# Design review: a minibinder for an SMI1/KNR4 family protein

Target, an SMI1/KNR4 family protein from Gammaproteobacteria: MRELAELGIYYQNCVIERPIPSLDEIAEFQARQGVTLPADYLQFLRTVNGGAPTLNFFENDEAAFAIEAFHYLALENDPDDSYSIAVASEWPCEELGRKVIAIAGDGSGDQLIIDPSLGPEVRLWRHDDGSEPEILAPSFEALLAGLKPDPEEDE

Starting binder, 68 residues: SYEYARRQIEEYARKYMSPENRRKLMKILDKNREYFEIFKKYLKSLGNKEKLKKIRKEKRKVYREIRR

The two are predicted to dock like this:
């Protein structure tokens, strides 16, 4: 897994530093959500729980996504806090009619998700066009490895 | 009119964005005519996948500014 210090995780505004979840908290979260999440994503949560990456841009031949923040895991959530995994997941779950886990957003309503019924791929769910989520990266580890500075930041 | 378009953008943002990001968006759009026109064009593209596809890169400029 990519060295997480390279991501330059920071906190500002409503993106605040959250406690690292214990293994028991992660197990309880998965039980409440009814899912088993990929090990690389769970390992990430044990090191960085939420936060805004400085290296925030991912693209492939089909799509691009600029991460505003990774969502955080917590057992107790403010129902209005769209930066929590549990709260953020409600919308794509409702639209898709199946259980998915929203792992990051871009501030627009679009989200990166993992669909445990399909596999470990990181998928792009678009809030505004009714499309099925499309594969962005083959795994969470691959997503992290591909993050780079936003190419439009310099002009 | 400007006021009508601005109201429509704010109503969109209330549905899809955090309160903080909505406030930042409205401040940016009030100060930057280019970004206001991008977002207005985005709202007119809703319901049309091909138009949405074409505007996505430009819309990312606005959200990048929010993150600053």

The site is largely made of loops and is rich in acids. The binder's fourth helix runs from target Asp128 and Asp129, past target Gly107 and Ser108, to the target's acidic tail around Glu152. Helix 1 meets target Trp91 and His127, while helix 2 meets target Asn13, Cys14 and Glu68.

All structures are predicted, and the binding outcomes are computed from them, not measured. Each design modifies the reference, the best design so far. Residues belong to the binder unless marked as the target's.

## L52F + K59E

In helix 4, Leu52 rests against target Asp128 and Asp129, and Lys59 forms a salt bridge with the former. Predicted affinity decreases sharply from the starting reference, and the binder cannot be placed reliably. Glutamate probably repels the acidic loop, though the bulkier phenylalanine may also contribute.

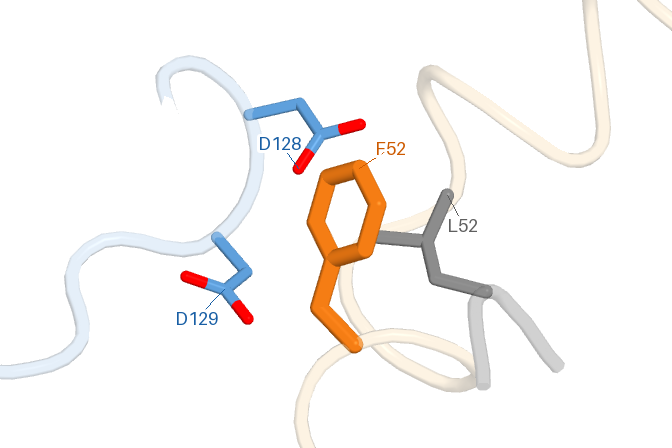
L52F laid onto the earlier pose beside target Asp128 and Asp129, with the old side chain gray, the new one orange and target residues blue. Each close-up shows one of several predicted models, with close polar atoms joined by dashes; the text counts only contacts that most of the models share.

## R56H

Arg56 in helix 4 pairs with target Asp129 and lies against target Arg126 despite their like charges. With R56H, modelled affinity falls. Histidine keeps the arginine contact, and Leu46 gains one with target Asp128, but the salt bridge disappears. A shorter, mostly neutral side chain likely cannot replace it.

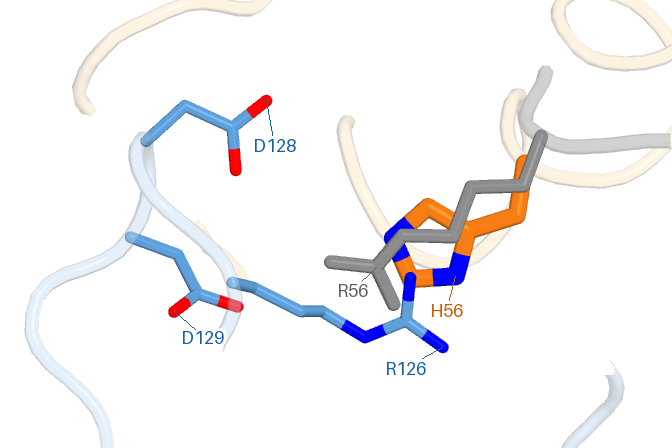
R56H with target Arg126, Asp128 and Asp129.

## K57W + Y63P

Along helix 4, Lys57 touches target Glu152 and Tyr63 covers target Gly107 and Ser108. This variant's predicted affinity is far lower than the reference's. No dependable pose emerges. Proline lacks the backbone hydrogen a helix needs and is the likelier culprit, but tryptophan also removes a charge near the acidic tail.

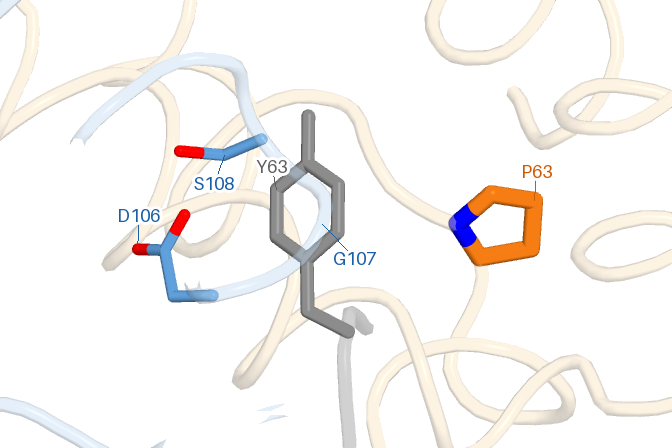
Y63P laid onto the earlier pose, with target Asp106, Gly107 and Ser108.

## E20Y + R56K

Glu20 in helix 2 hydrogen-bonds to target Asn13 and the backbone of target Cys14, while Arg56 bridges to target Asp129. Should both changes be made, recognition is expected to deteriorate greatly. Tyr20 keeps the packing without the hydrogen bonds, and Lys56 finds no lasting partner. Lys59 also loses its salt bridge, and Arg67 leaves target Glu68. Charge alone may be insufficient at 56, although the pair cannot establish that.

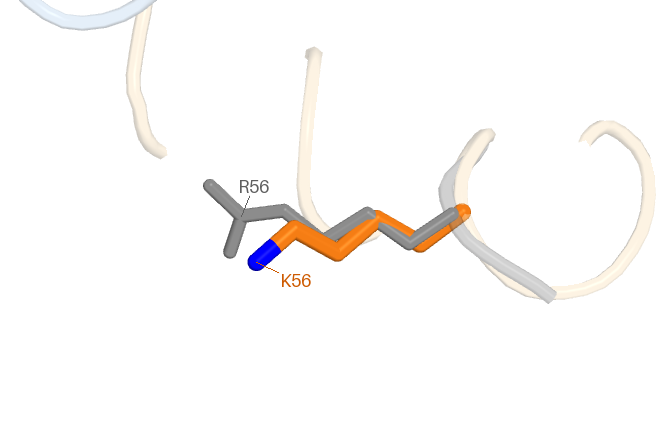
R56K, with the old binder laid onto the new pose.

## Y63W

This change enlarges the ring lying over target Gly107 and Ser108. Computed affinity stands below that of the reference. Tryptophan touches the same two residues, so the contacts do not explain the loss; its bulk may fit poorly so near the loop's backbone.

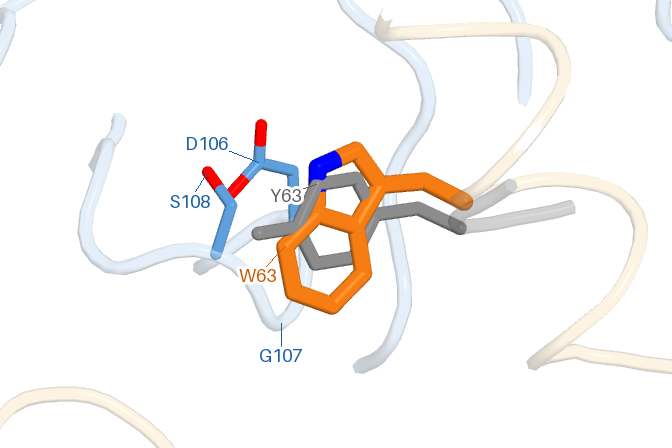
Y63W with target Asp106, Gly107 and Ser108.

## K24L

Lys24 in helix 2 only grazes target Asn13. Predicted affinity following K24L is roughly maintained, and the change is not carried forward. Leucine makes no persistent contact, suggesting that this peripheral position contributes little.

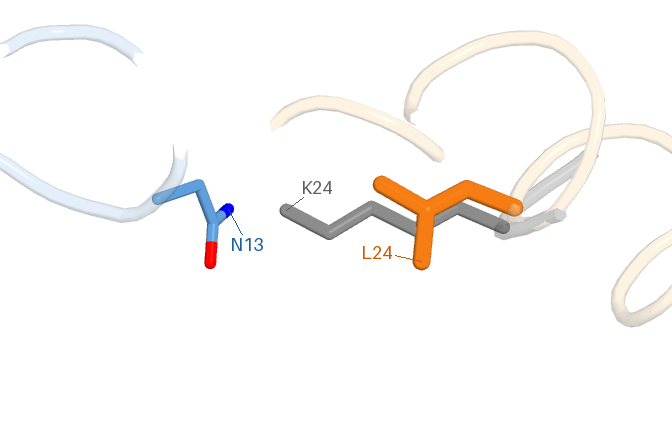
K24L with target Asn13.

## E20D + K59G

These changes shorten the acid facing target Asn13 and Cys14 and remove the side chain paired with target Asp128. Modelled affinity falls steeply, leaving no trustworthy pose. Aspartate may lack reach, while glycine gives up the charge and may loosen helix 4.

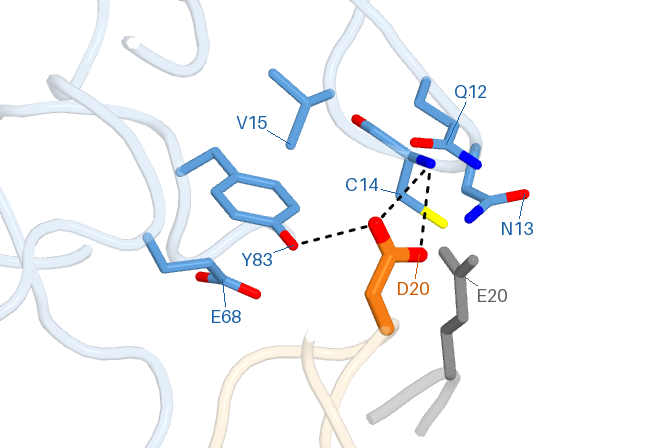
E20D with nearby target residues, including Asn13, Cys14 and Glu68.

## R68K

Arg68, the binder's last residue, brushes target Glu153. The variant's predicted affinity is higher, and it becomes the reference. Lysine lightly touches target Glu153 and Asp154, and Tyr42 in helix 3 adds packing against target Asp128. The charge is conserved, and these small differences do not clearly explain the gain.

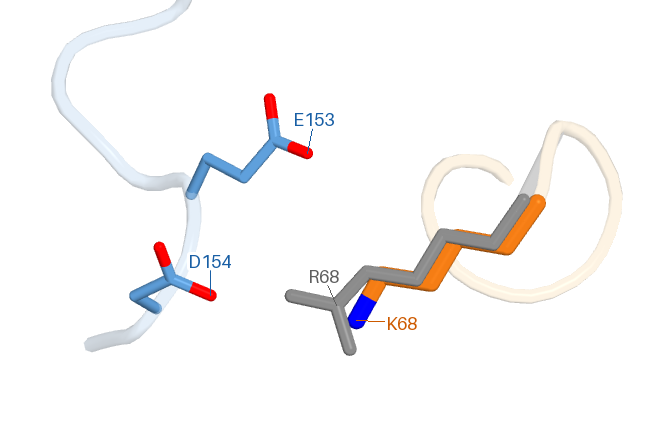
R68K with target Glu153 and Asp154.

## Y63F + R67E

Tyr63 lies on target Gly107 and Ser108. One turn later, Arg67 contacts target Glu68 and bonds through its own backbone to target Gln12. With both replaced, recognition is expected to deteriorate severely. The pose is uncertain. Reversing a charge beside a target acid seems a likelier cause than losing the tyrosine hydroxyl, but neither is tested alone.

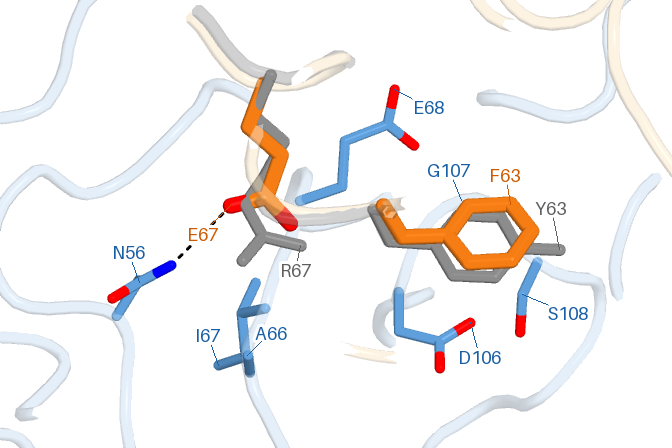
Y63F + R67E with nearby target residues, including Glu68, Gly107 and Ser108.

## L52I

Leu52 spans target Asp128 and Asp129, and isoleucine moves its branch nearer the backbone. Computed affinity stands below the reference's. Ile52 reaches only target Asp128, and Arg67 loses its bond to target Gln12. Since size and hydrophobicity hardly differ, shape appears to matter here.

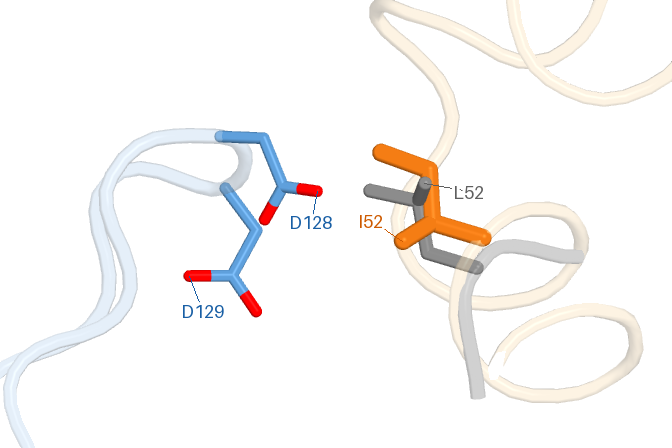
L52I with target Asp128 and Asp129.

## Y12F + L52R

Tyr12 in helix 1 hydrogen-bonds to target His127, next to the two aspartates under Leu52. Predicted affinity decreases greatly, with no reliable placement of the binder. Phenylalanine lacks the bonding hydroxyl, and arginine may fit leucine's place poorly despite its complementary charge. Either could be responsible.

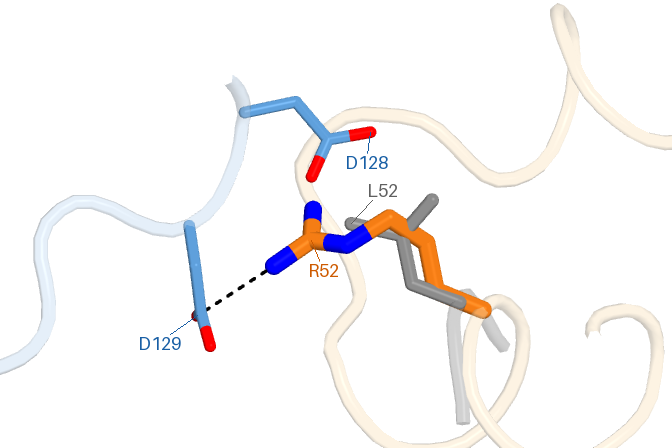
L52R with target Asp128 and Asp129.

## N21S + R60Y

In the reference, Asn21 of helix 2 hydrogen-bonds to target Glu68 and Tyr83, and Arg60 of helix 4 pairs with target Glu152. With these changes, modelled affinity falls. Ser21 keeps the bond to target Glu68 and touches target Gly107, while Tyr60 lies on target Ala66. Met17 and Ser18 gain contacts, but Tyr63, Arg64 and Arg67 each lose one. The gains apparently cannot offset a looser helix 4.

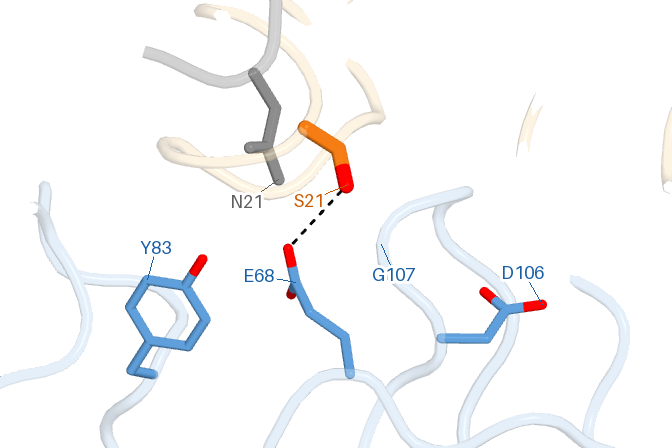
N21S with target Glu68, Tyr83, Asp106 and Gly107.

## S18P

Ser18, in the loop before helix 2, skims target Ser82 and Tyr83. The variant's predicted affinity is higher, so S18P joins R68K in the reference. Proline only grazes target Ser82, and Glu20 loses both hydrogen bonds. The contacts thus offer no explanation; proline may stiffen the turn into the helix.

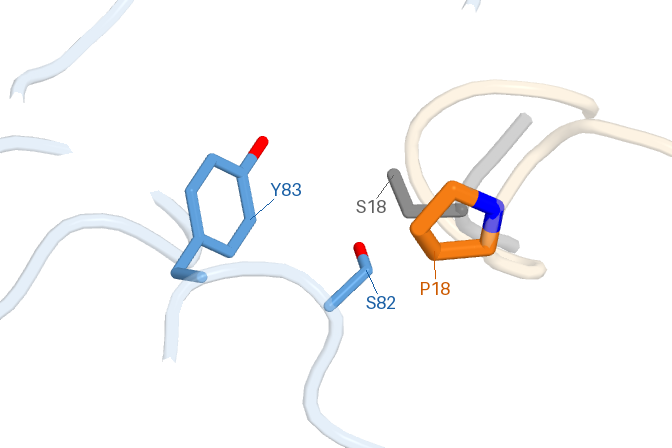
S18P with target Ser82 and Tyr83.

## R56Y

Arg56 still contacts target Arg126 and Asp129. Should tyrosine replace it, recognition is predicted to deteriorate sharply. The ring stays against target Arg126, but the salt bridge is gone, Leu52 loses both aspartates, and Lys49 shifts from target Asp129 to target Ser131. Together with the histidine and lysine designs, this suggests that arginine anchors this end of the helix to the acidic loop.

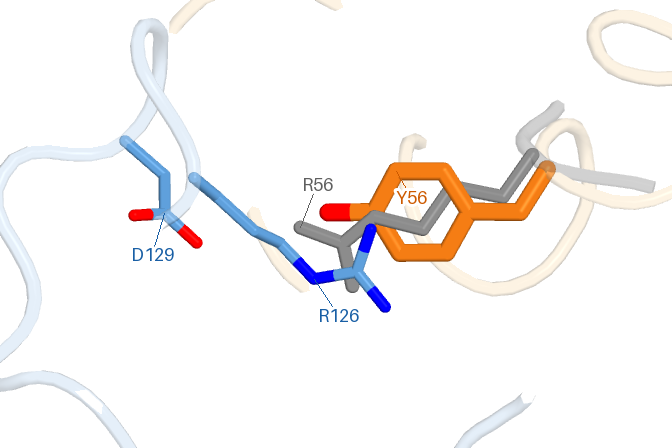
R56Y with target Arg126 and Asp129.

## F39W + Y63L

Phe39 in helix 3 has no consistent target contact, while Tyr63 covers target Gly107 and Ser108. Computed affinity stands above the reference's, and both changes are carried forward.

Trp39 likewise has no regular partner, and Leu63 touches only target Ser108. Met17 now meets that serine too, Lys59 trades its salt bridge for a hydrogen bond to it, and Asn21 bonds to the backbone of target Gly107. A smaller residue at 63 may let the loop settle closer, consistent with the loss from Y63W, but Trp39 could also help through the binder's fold.

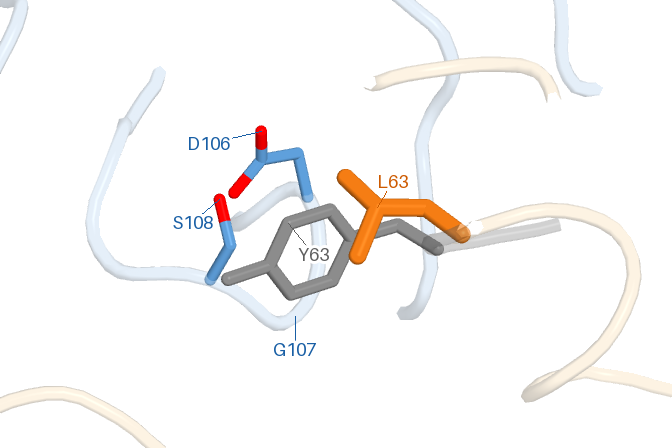
Y63L with target Asp106, Gly107 and Ser108.

## K59A

Lys59 now hydrogen-bonds to target Ser108. Following K59A, predicted affinity decreases greatly. Alanine holds no contact with the target. Because it suits helices well, the loss likely reflects the missing bond and the missing positive charge near the acidic loop.

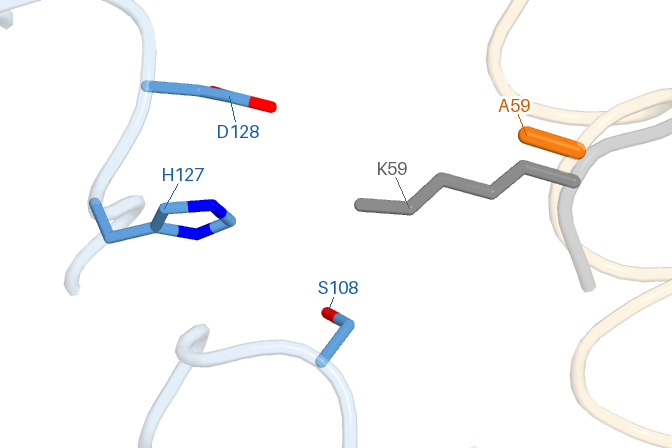
K59A with target Ser108, His127 and Asp128.

## L52F + R67M

Leu52 sits on target Asp128 and Asp129, and Arg67 meets target Gln12 and Glu68. With this pair, modelled affinity falls steeply and no credible pose remains. Both designs containing Phe52 fare badly, but each also removes a positive charge, so the ring's own effect is unresolved.

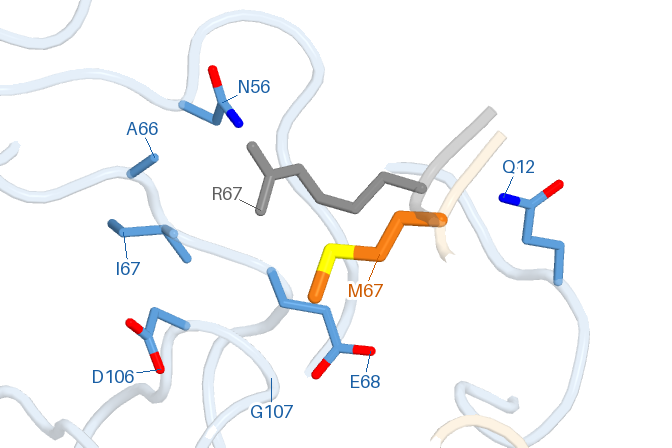
R67M with nearby target residues, including Gln12 and Glu68.

## R64N

Arg64 in helix 4 forms salt bridges with target Asp150 and Glu152, bonds to the latter's backbone and touches target Glu153. The variant's predicted affinity is much lower. Asparagine manages only a hydrogen bond to target Glu152, and Arg67 leaves target Glu68. New contacts from Gly47 and Lys49 do not compensate, probably because the tail needs a long, charged partner.

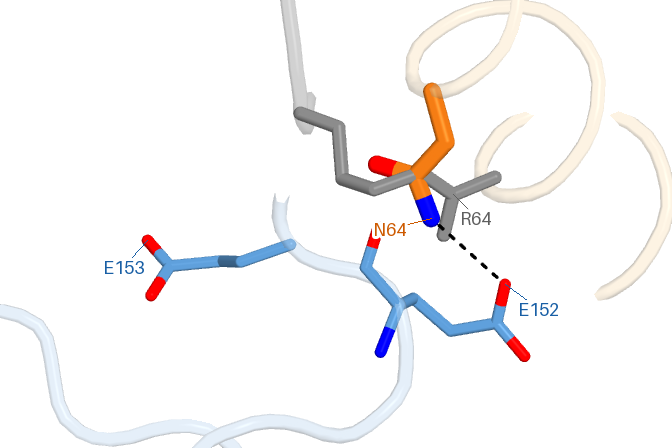
R64N with target Glu152 and Glu153, the old binder laid onto the new pose.

## L63Y + R64T

Leu63 rests on target Ser108, and Arg64 holds the target's acidic tail. Computed affinity after these changes stands far below the reference's. Tyr63 merely brushes target Gly107, and Thr64 scarcely reaches target Glu152 and Glu153. Arg60 and Lys61 pick up tail contacts, while Arg67 again leaves target Glu68. The resemblance to R64N implicates the lost arginine, though the restored tyrosine may add to the cost.

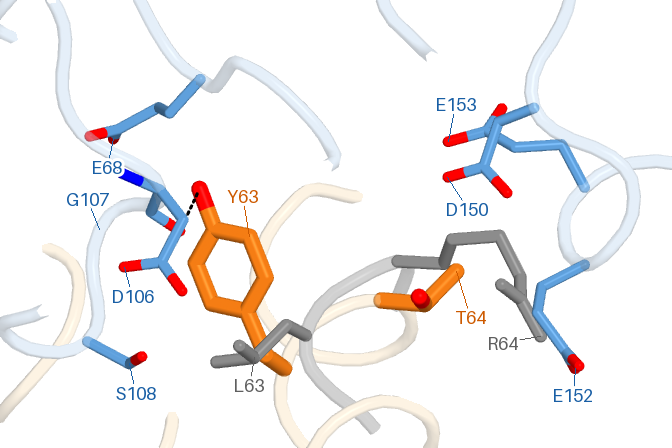
L63Y + R64T with nearby target residues, including Gly107, Ser108, Glu152 and Glu153.

## S18P + F39W + Y63L + R68K

The best design overall carries these four changes. Its predicted binding is far better than the starting binder's, and its interface is modelled with confidence.

Final sequence: SYEYARRQIEEYARKYMPPENRRKLMKILDKNREYFEIWKKYLKSLGNKEKLKKIRKEKRKVLREIRK

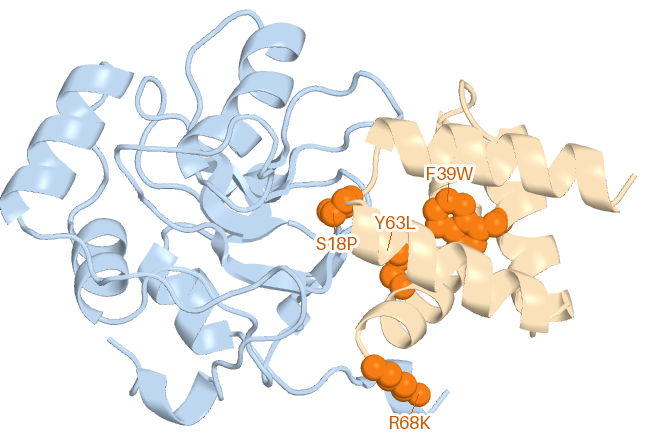
The whole final complex, with the target pale blue, the binder pale orange and side chains that differ from the start as orange spheres.

## What this target wants

The predictions favor a positively charged helix 4 stretched between the target's acidic loop and acidic tail. Single changes support arginine at 56 for target Asp129, lysine at 59 for target Ser108, and arginine at 64 for target Asp150 and Glu152. Leucine is preferred to isoleucine at 52. Keeping Lys57, Arg60 and Arg67 also looks sensible, as does keeping the hydrogen bonds of Tyr12 and Asn21, but that evidence comes only from paired changes.

Over target Ser108, the models favor a moderately sized leucine at 63, tested only together with Trp39. At the edges they prefer proline at 18 and lysine at 68, and accept lysine or leucine at 24. They disfavor tryptophan at 63, aromatic rings at 56, and short neutral residues at 59 or 64. Less directly, they also argue against acids at 59 or 67 and against proline or glycine within helix 4.